# A minibinder at the surface of RsfS

A tryptophan on a β-strand is the landmark of this site on the ribosomal silencing factor RsfS from Bacillota. A 64-residue minibinder lays its first helix across the target's strands, while its third helix meets a helical region and a loop. All structures and binding effects described here come from computation rather than measurement.

Target sequence: MQELSVAKALLASGAAEEKKARDIVVLDLRDISTITDFFVLATGTSRPHLKAIMDAIEERLEESGHRLLHKEGTETSGWILLDYGDVIVHIFGEQEREYYDIERLWRDGKVLTT

Starting binder: PTREGMIEANRGHARVLLRRAGASPARIEELLRERDEIVASAPDEELRDVIHEAIQAAIEEALQ

Co-folded model of the target and the binder:
């Protein structure tokens, strides 16, 4: 039986994939953190591409009844964070993805195959 | 990305994580403020690691 947070994470990653985001990763944090269940990471190659990825994810999750709780950053900042509670979406520019190395911060998390 | 941009972006993202940990807005700002000097004074080659450790420590404190 698939948990609801897994389905939410997969909806977000699917929307990112539809917009051809790069380096899409779903990190399973359920065994190591109580603050959320999943991170979804995606990379865009330009400011318009970051915006398209962000908009697609927001649209897809809203259509499925998932409300955005909080957002940090914009496509111009190079790191957008969308808080859906048990799923947190990170959308990076290419340089920002490499520089922040968010996967290292959460290195004990499992990577779901995408 | 610049050093200052990295610090600012990570501070904003730590805020989201601390909210998820259950910290009030005032507690969030207190936790971030307590770590600002350590982050600001870190050598460039250590900055990422210092930020990561600061975020983890703040989250652990918020969950106590």
């Amino acid at each position: 039986m698939q948990e609801l947070s897994v389905a939410k994470a997969l909806l977000a990653s699917g929307a990112a994939e539809e917009k051809k985001a790069r380096d899409i990763v779903v990190l399973d944090l359920r065994d190591i953190s109580t603050i959320t269940d999943f991170f979804v990471l995606a990379t865009g190659t330009s400011r318009p591409h970051l915006k398209a990825i962000m908009d697609a994810i927001e649209e897809r999750l809203e259509e499925s009844g998932h409300r955005l709780l909080h957002k940090e950053g914009t496509e111009t900042s190079g790191w957008i964070l969308l808080d859906y509670g048990d799923v947190i979406v990170h959308i990076f520019g290419e340089q920002e993805r490499e520089y922040y190395d968010i996967e290292r911060l959460w290195r004990d998390g499992k990577v779901l195959t995408t | 990305p610049t050093r200052e941009g990295m610090i600012e972006a990570n501070r904003g993202h730590a805020r989201v994580l601390l909210r998820r940990a259950g910290a009030s807005p005032a507690r969030i700002e207190e936790l971030l403020r307590e770590r600002d000097e350590i982050v600001a004074s870190a050598p460039d080659e250590e900055l990422r690691d210092v930020i990561h450790e600061a975020i983890q420590a703040a989250i652990e404190e918020a969950l106590q």

Each variant makes one replacement in the parent, the best design so far, and is compared with it.

## The middle of the interface

Does L17K, in the binder's first helix, help or hurt binding?

Prediction: It hurts. Leu17 rests against the target's Ile35 and Phe39, whereas the lysine variant cannot be placed reliably on the target. A charge is probably unwelcome on this nonpolar patch, and leucine stays.

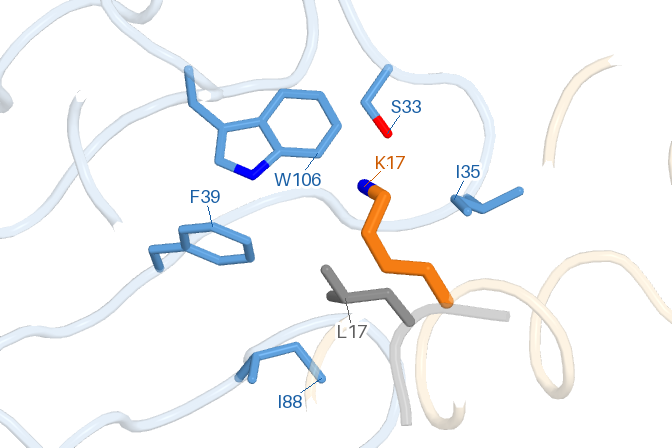
L17K is shown near the target's Ile35, Phe39 and Trp106, with the old side chain gray, the new one orange and target residues blue. These views use one predicted model apiece and draw its polar contacts as dashes; some don't hold up in repeat predictions, and the text doesn't count them.

True or false: H52Y, in the third helix, strengthens binding?

Prediction: False; binding is essentially unchanged. Both rings touch the target's Leu105, but the hydrogen bond moves from the backbone of target Tyr100 to that of Leu105, and binder Gln56 loses its contact with Leu105. The trade appears roughly even, and the parent stands.

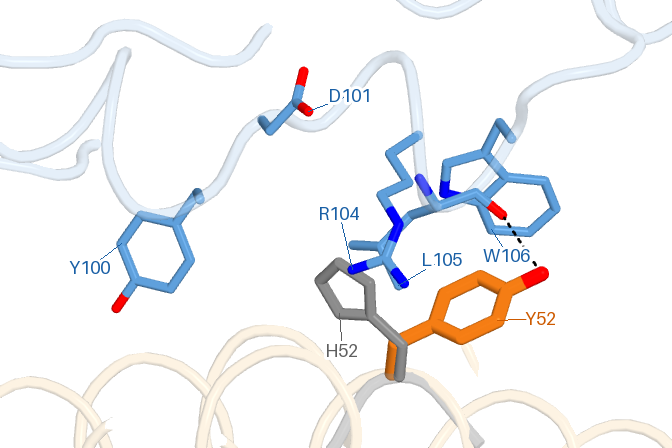
H52Y is shown with the target's Tyr100, Leu105 and Trp106.

What does R20Y, in the first helix, do to affinity?

Prediction: Affinity decreases. Arg20 lies against the target's loop residues Ile35 and Gly85 and hydrogen-bonds to their backbones. Tyrosine yields no dependable pose, perhaps because a rigid ring cannot bridge the loops as arginine does.

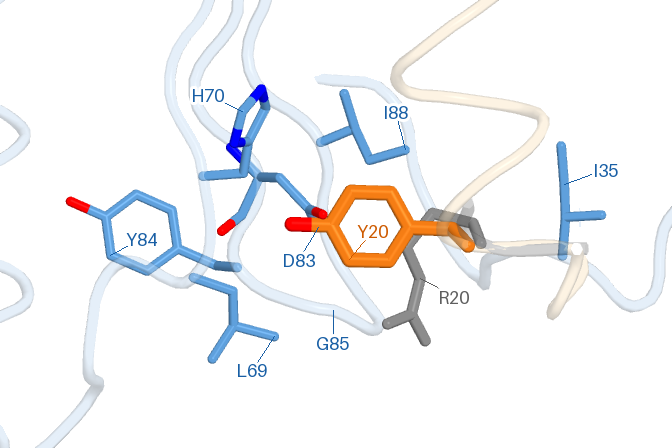
R20Y is laid onto the parent's pose, near the target's Ile35, Asp83 and Gly85.

Does R20W, at the same position, help or hurt?

Prediction: It hurts badly. Again the binding arrangement is uncertain, so there are no new contacts to interpret. Together, the aromatic variants suggest that these loops need arginine's flexible reach and hydrogen-bond donors. The binder keeps Arg20.

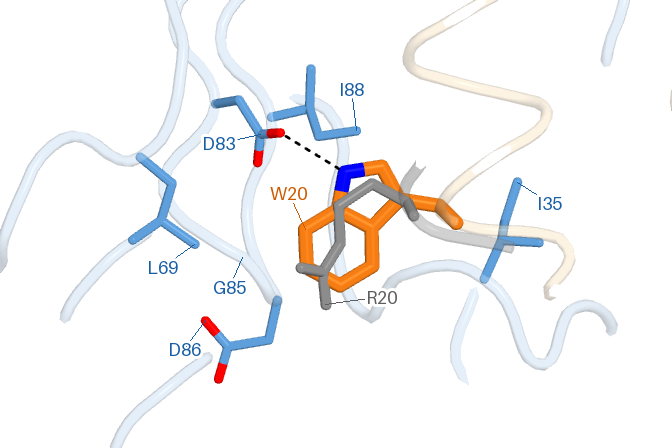
R20W is shown with the target's Ile35, Gly85 and Asp86.

## The target's helical region

True or false: G5I, early in the first helix, strengthens binding?

Prediction: False; binding stays about the same. Glycine only grazes the target's Tyr100, and the larger isoleucine does no more. The added bulk seems to find no partner and is not kept.

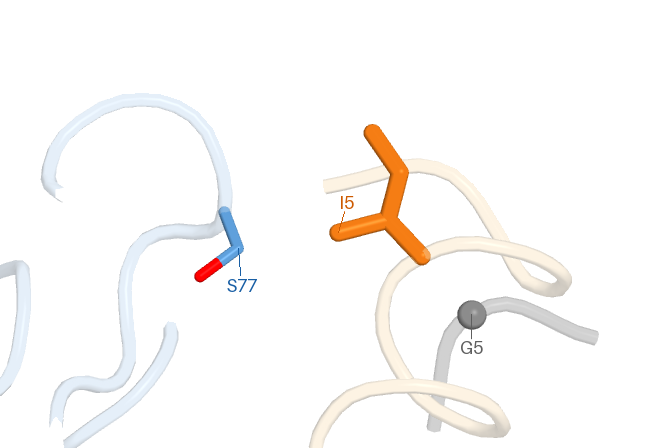
G5I is shown with the target's Ser77.

How does Q56F, in the third helix, affect affinity?

Prediction: There is no discernible effect. Gln56 touches the target's Leu105, and phenylalanine reaches neighbouring Trp106 as well. The ring suits these nonpolar residues chemically, but the wider contact brings no computed gain, so the parent is unchanged.

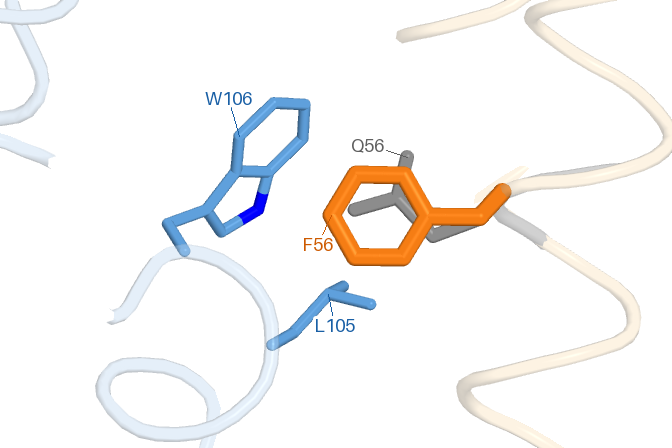
Q56F is shown beside the target's Leu105 and Trp106.

## The strands and the neighbouring helix

Does V16I, in the first helix, help or hurt binding?

Prediction: It helps. Val16 sits on the target's Leu81 and Asp83. Isoleucine keeps these contacts and extends to His70, Glu72 and Ile88 on the target's strands. One extra carbon probably fills the space better while preserving the branched, nonpolar character. This variant becomes the parent.

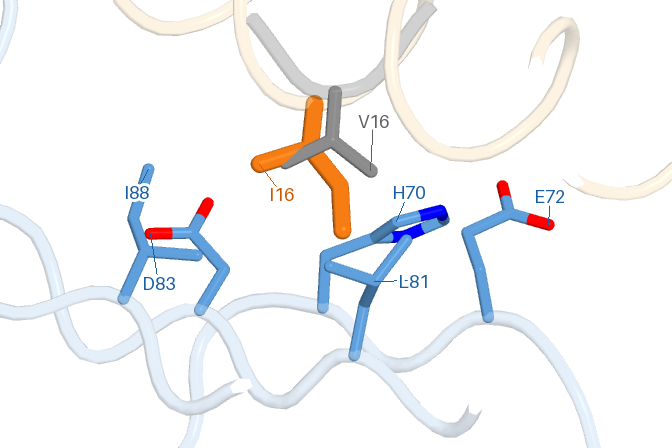
V16I is shown among the target's His70, Glu72, Leu81, Asp83 and Ile88.

True or false: H52Y strengthens binding now that the binder carries Ile16?

Prediction: False; binding gets weaker. In this parent, His52 hydrogen-bonds to the backbone of target Leu105 and nestles against Leu105 and Trp106. Tyrosine bonds to the backbone of target Tyr100 instead and touches Tyr100, Ile102 and Leu105. Giving up Trp106 may be the cost, and histidine stays.

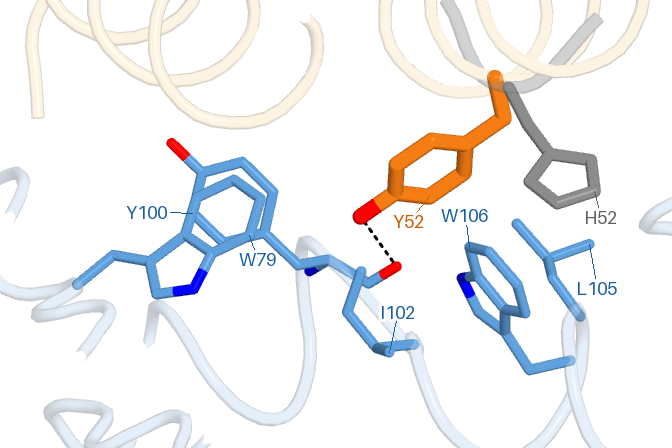
H52Y is shown with the target's Tyr100, Ile102, Leu105 and Trp106.

What is the effect of G12A, in the first helix, on affinity?

Prediction: Affinity increases. Gly12 hardly reaches the target's Glu72 and Leu81, while alanine settles against Glu72. The binder's His13, Arg19 and His52 also gain contacts with target Trp106, His70 and Lys110, respectively, and binder Arg48 no longer lies close to the like-charged target Arg104. The methyl group may both fill a gap and steady the helix. G12A is carried forward.

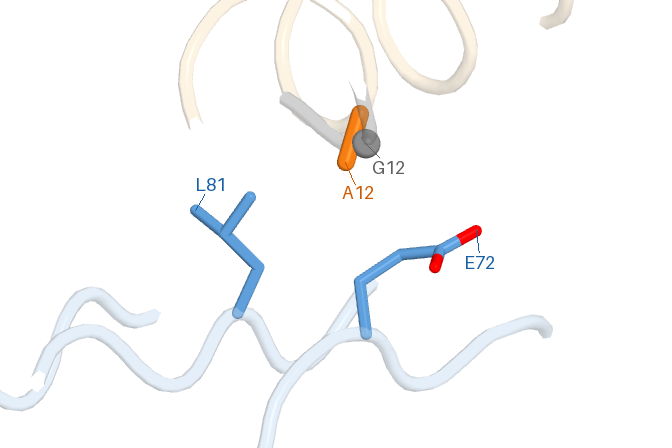
G12A is shown beside the target's Glu72 and Leu81.

## Toward the ends of the interface

Does L63Q, at the end of the third helix, help or hurt?

Prediction: It hurts greatly. Leu63 covers the target's Ile35, and glutamine exchanges that contact for a hydrogen bond to adjacent Thr34. Binder His13 and His52 also lose target Trp106, and binder Ile16 loses target Ile88. A polar bond seems a poor substitute for nonpolar cover here, so leucine remains.

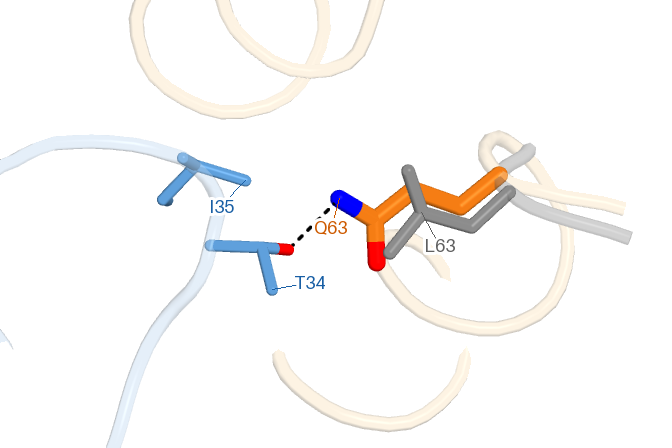
L63Q is shown beside the target's Thr34 and Ile35.

True or false: M6W, near the start of the first helix, strengthens binding?

Prediction: False; binding gets much weaker. Met6 lies against the target's Tyr99 and Tyr100, and tryptophan adds Glu96 to these. However, binder Arg48 loses its hydrogen bond to the Tyr99 backbone, while binder His13 and Ile16 lose target Trp106 and Ile88, respectively. The bulky ring may shift the whole binder, and the variant is dropped.

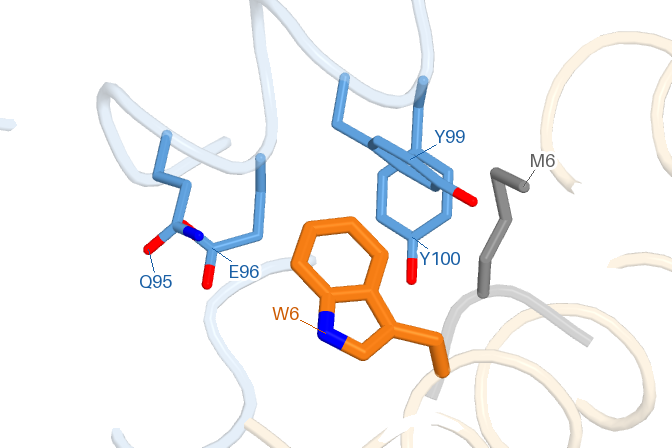
M6W is shown with the target's Glu96, Tyr99 and Tyr100.

## Around the target's tryptophans

How does H52Y affect affinity in the parent carrying both Ala12 and Ile16?

Prediction: Affinity falls sharply. His52 bonds to the backbone of target Leu105 and touches Leu105, Trp106 and Lys110. Tyrosine still touches Leu105 but leaves Trp106, bonding to the backbones of target Lys110 and Val111. Among other losses, binder Glu53 gives up its salt bridge with Lys110. Across the parents, H52Y is costly wherever histidine has a Trp106 contact to lose, which suggests that this contact matters. His52 is retained.

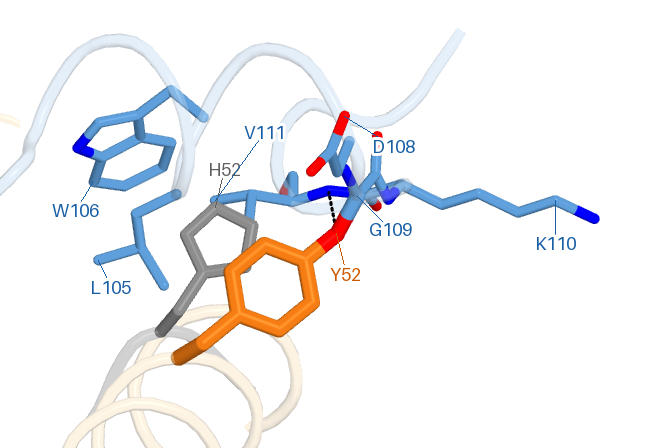
H52Y is shown with the target's Leu105, Trp106, Lys110 and Val111.

Does A9G, in the first helix, help or hurt binding?

Prediction: It helps. Ala9 presses on the target's Trp79 and Tyr100, whereas glycine merely brushes Trp79 and Leu81. Binder Ile16 also loses target Glu72, and binder His52 and Glu53 lose target Lys110. The contacts do not explain the gain, and glycine usually makes a helix less stable. This variant becomes the parent.

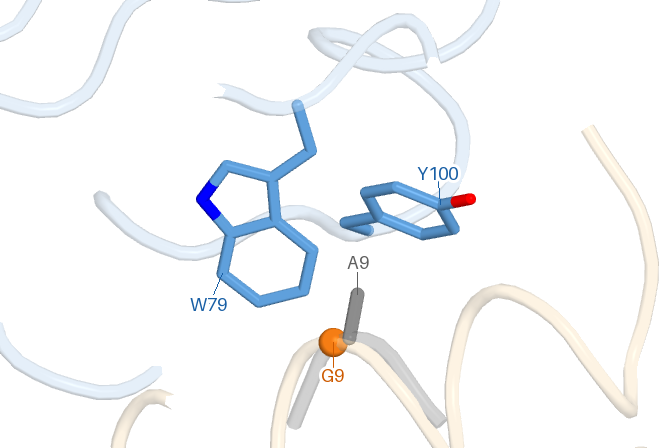
A9G is shown beside the target's Trp79 and Tyr100.

True or false: Q56R, in the third helix, strengthens binding?

Prediction: False; binding is far weaker. Here Gln56 only skims the target's Trp106. Arginine touches target Leu105 and hydrogen-bonds to the backbones of Arg104 and Leu105, but binder His13 loses Trp106, and binder Arg48 leaves Leu105 and ends up near Arg104. Since phenylalanine is tolerated in an earlier parent, crowded positive charge is a likelier cause than size. Glutamine stays.

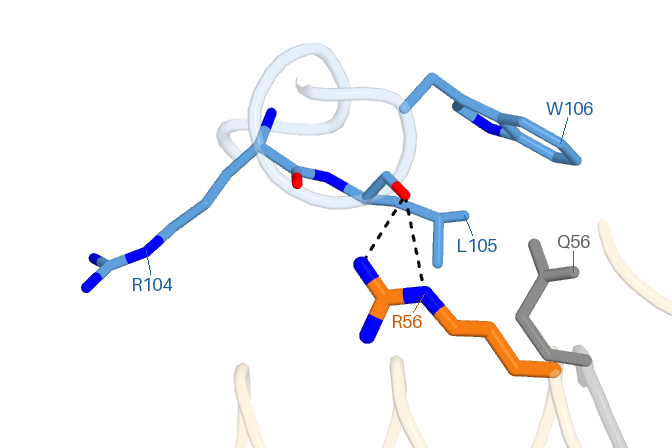
Q56R is shown with the target's Arg104, Leu105 and Trp106.

What does N10F, in the first helix, do to affinity?

Prediction: Affinity drops steeply. Asn10 rests on the target's Trp79, and phenylalanine contacts both Trp79 and Tyr100. Meanwhile binder Met6 loses Tyr100, and binder Pro1 loses target Gln95 and Glu96. The ring may displace the start of the binder, so asparagine is kept.

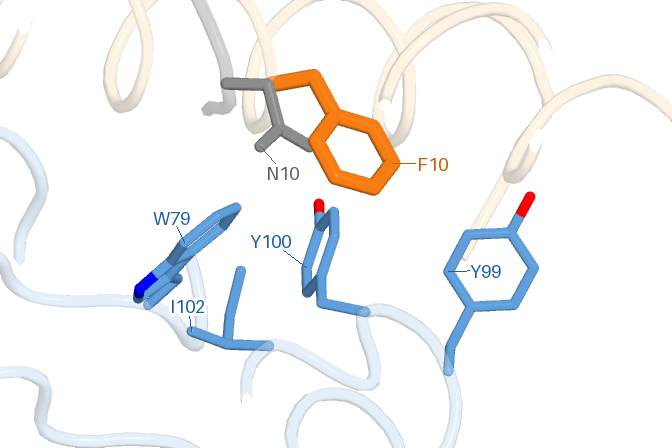
N10F is shown with the target's Trp79, Tyr99 and Tyr100.

## Along the binder's third helix

Does I59L help or hurt binding?

Prediction: Neither. Ile59 touches the target's Ile35, while leucine makes no consistent contact with the target. The loss may be tolerated because binder Leu17, Arg20 and Leu63 also lie around Ile35. The parent stays as it is.

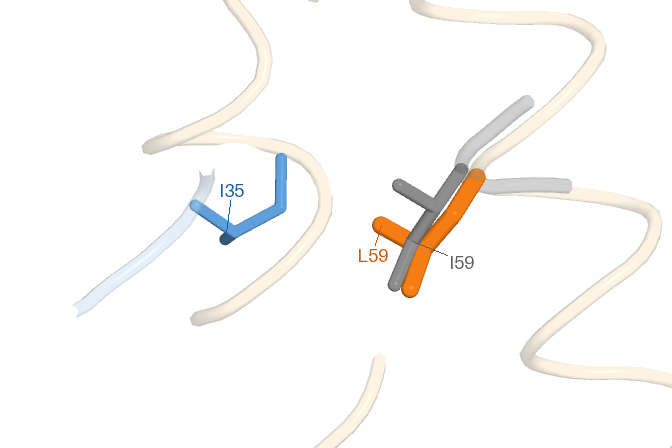
I59L is shown with the target's Ile35.

True or false: D49E strengthens binding?

Prediction: True, binding improves. Asp49 forms a salt bridge with the target's Arg104, and glutamate forms the same one. The longer side chain may meet the arginine at a more comfortable angle, although the contacts alone show no difference. D49E is carried forward.

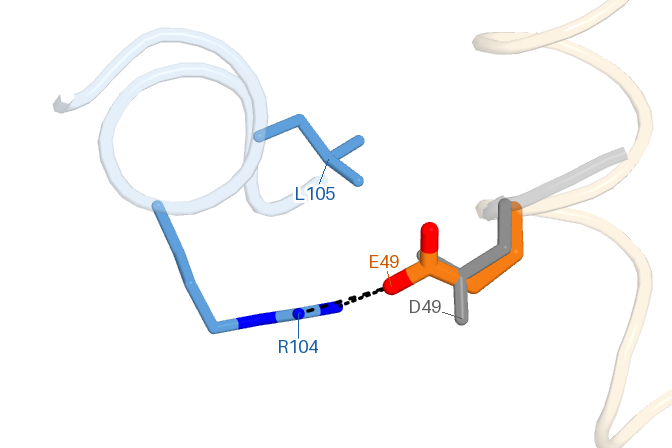
D49E is shown beside the target's Arg104 and Leu105.

## The whole interface

The best design overall combines A9G, G12A, V16I and D49E. It is predicted to bind far better than the starting binder, and its interface is modelled with confidence.

Final binder: PTREGMIEGNRAHARILLRRAGASPARIEELLRERDEIVASAPDEELREVIHEAIQAAIEEALQ

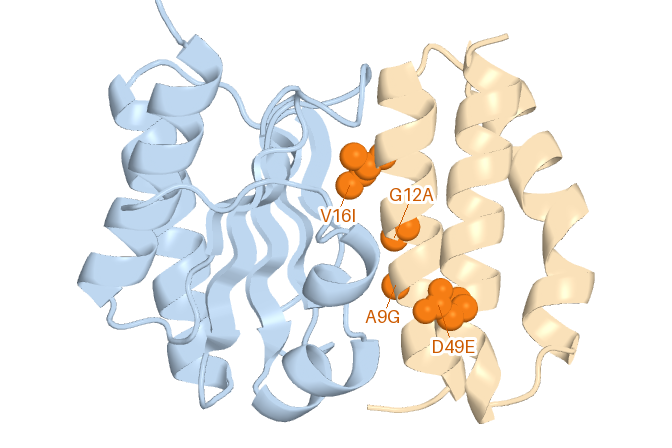
The final complex is shown with the target pale blue, the binder pale orange and the side chains that differ from the start as orange spheres.

The predictions favor a close fit of modest side chains over the target's strands: glycine at binder position 9, alanine at 12 and isoleucine at 16. Around target Ile35, they favor nonpolar leucines at binder positions 17 and 63, with arginine at 20 to bond to the loop backbones. Against the target's helical region, they favor histidine at binder position 52, next to target Leu105 and Trp106, and glutamate at 49 to pair with target Arg104.

They disfavor the large aromatics tried at binder positions 6, 10, 20 and 52, positive charge at 17 or 56, and polar glutamine at 63. Several of these replacements gain a contact locally while others disappear elsewhere, so the models appear to reward side chains that fit without unsettling the rest of the interface.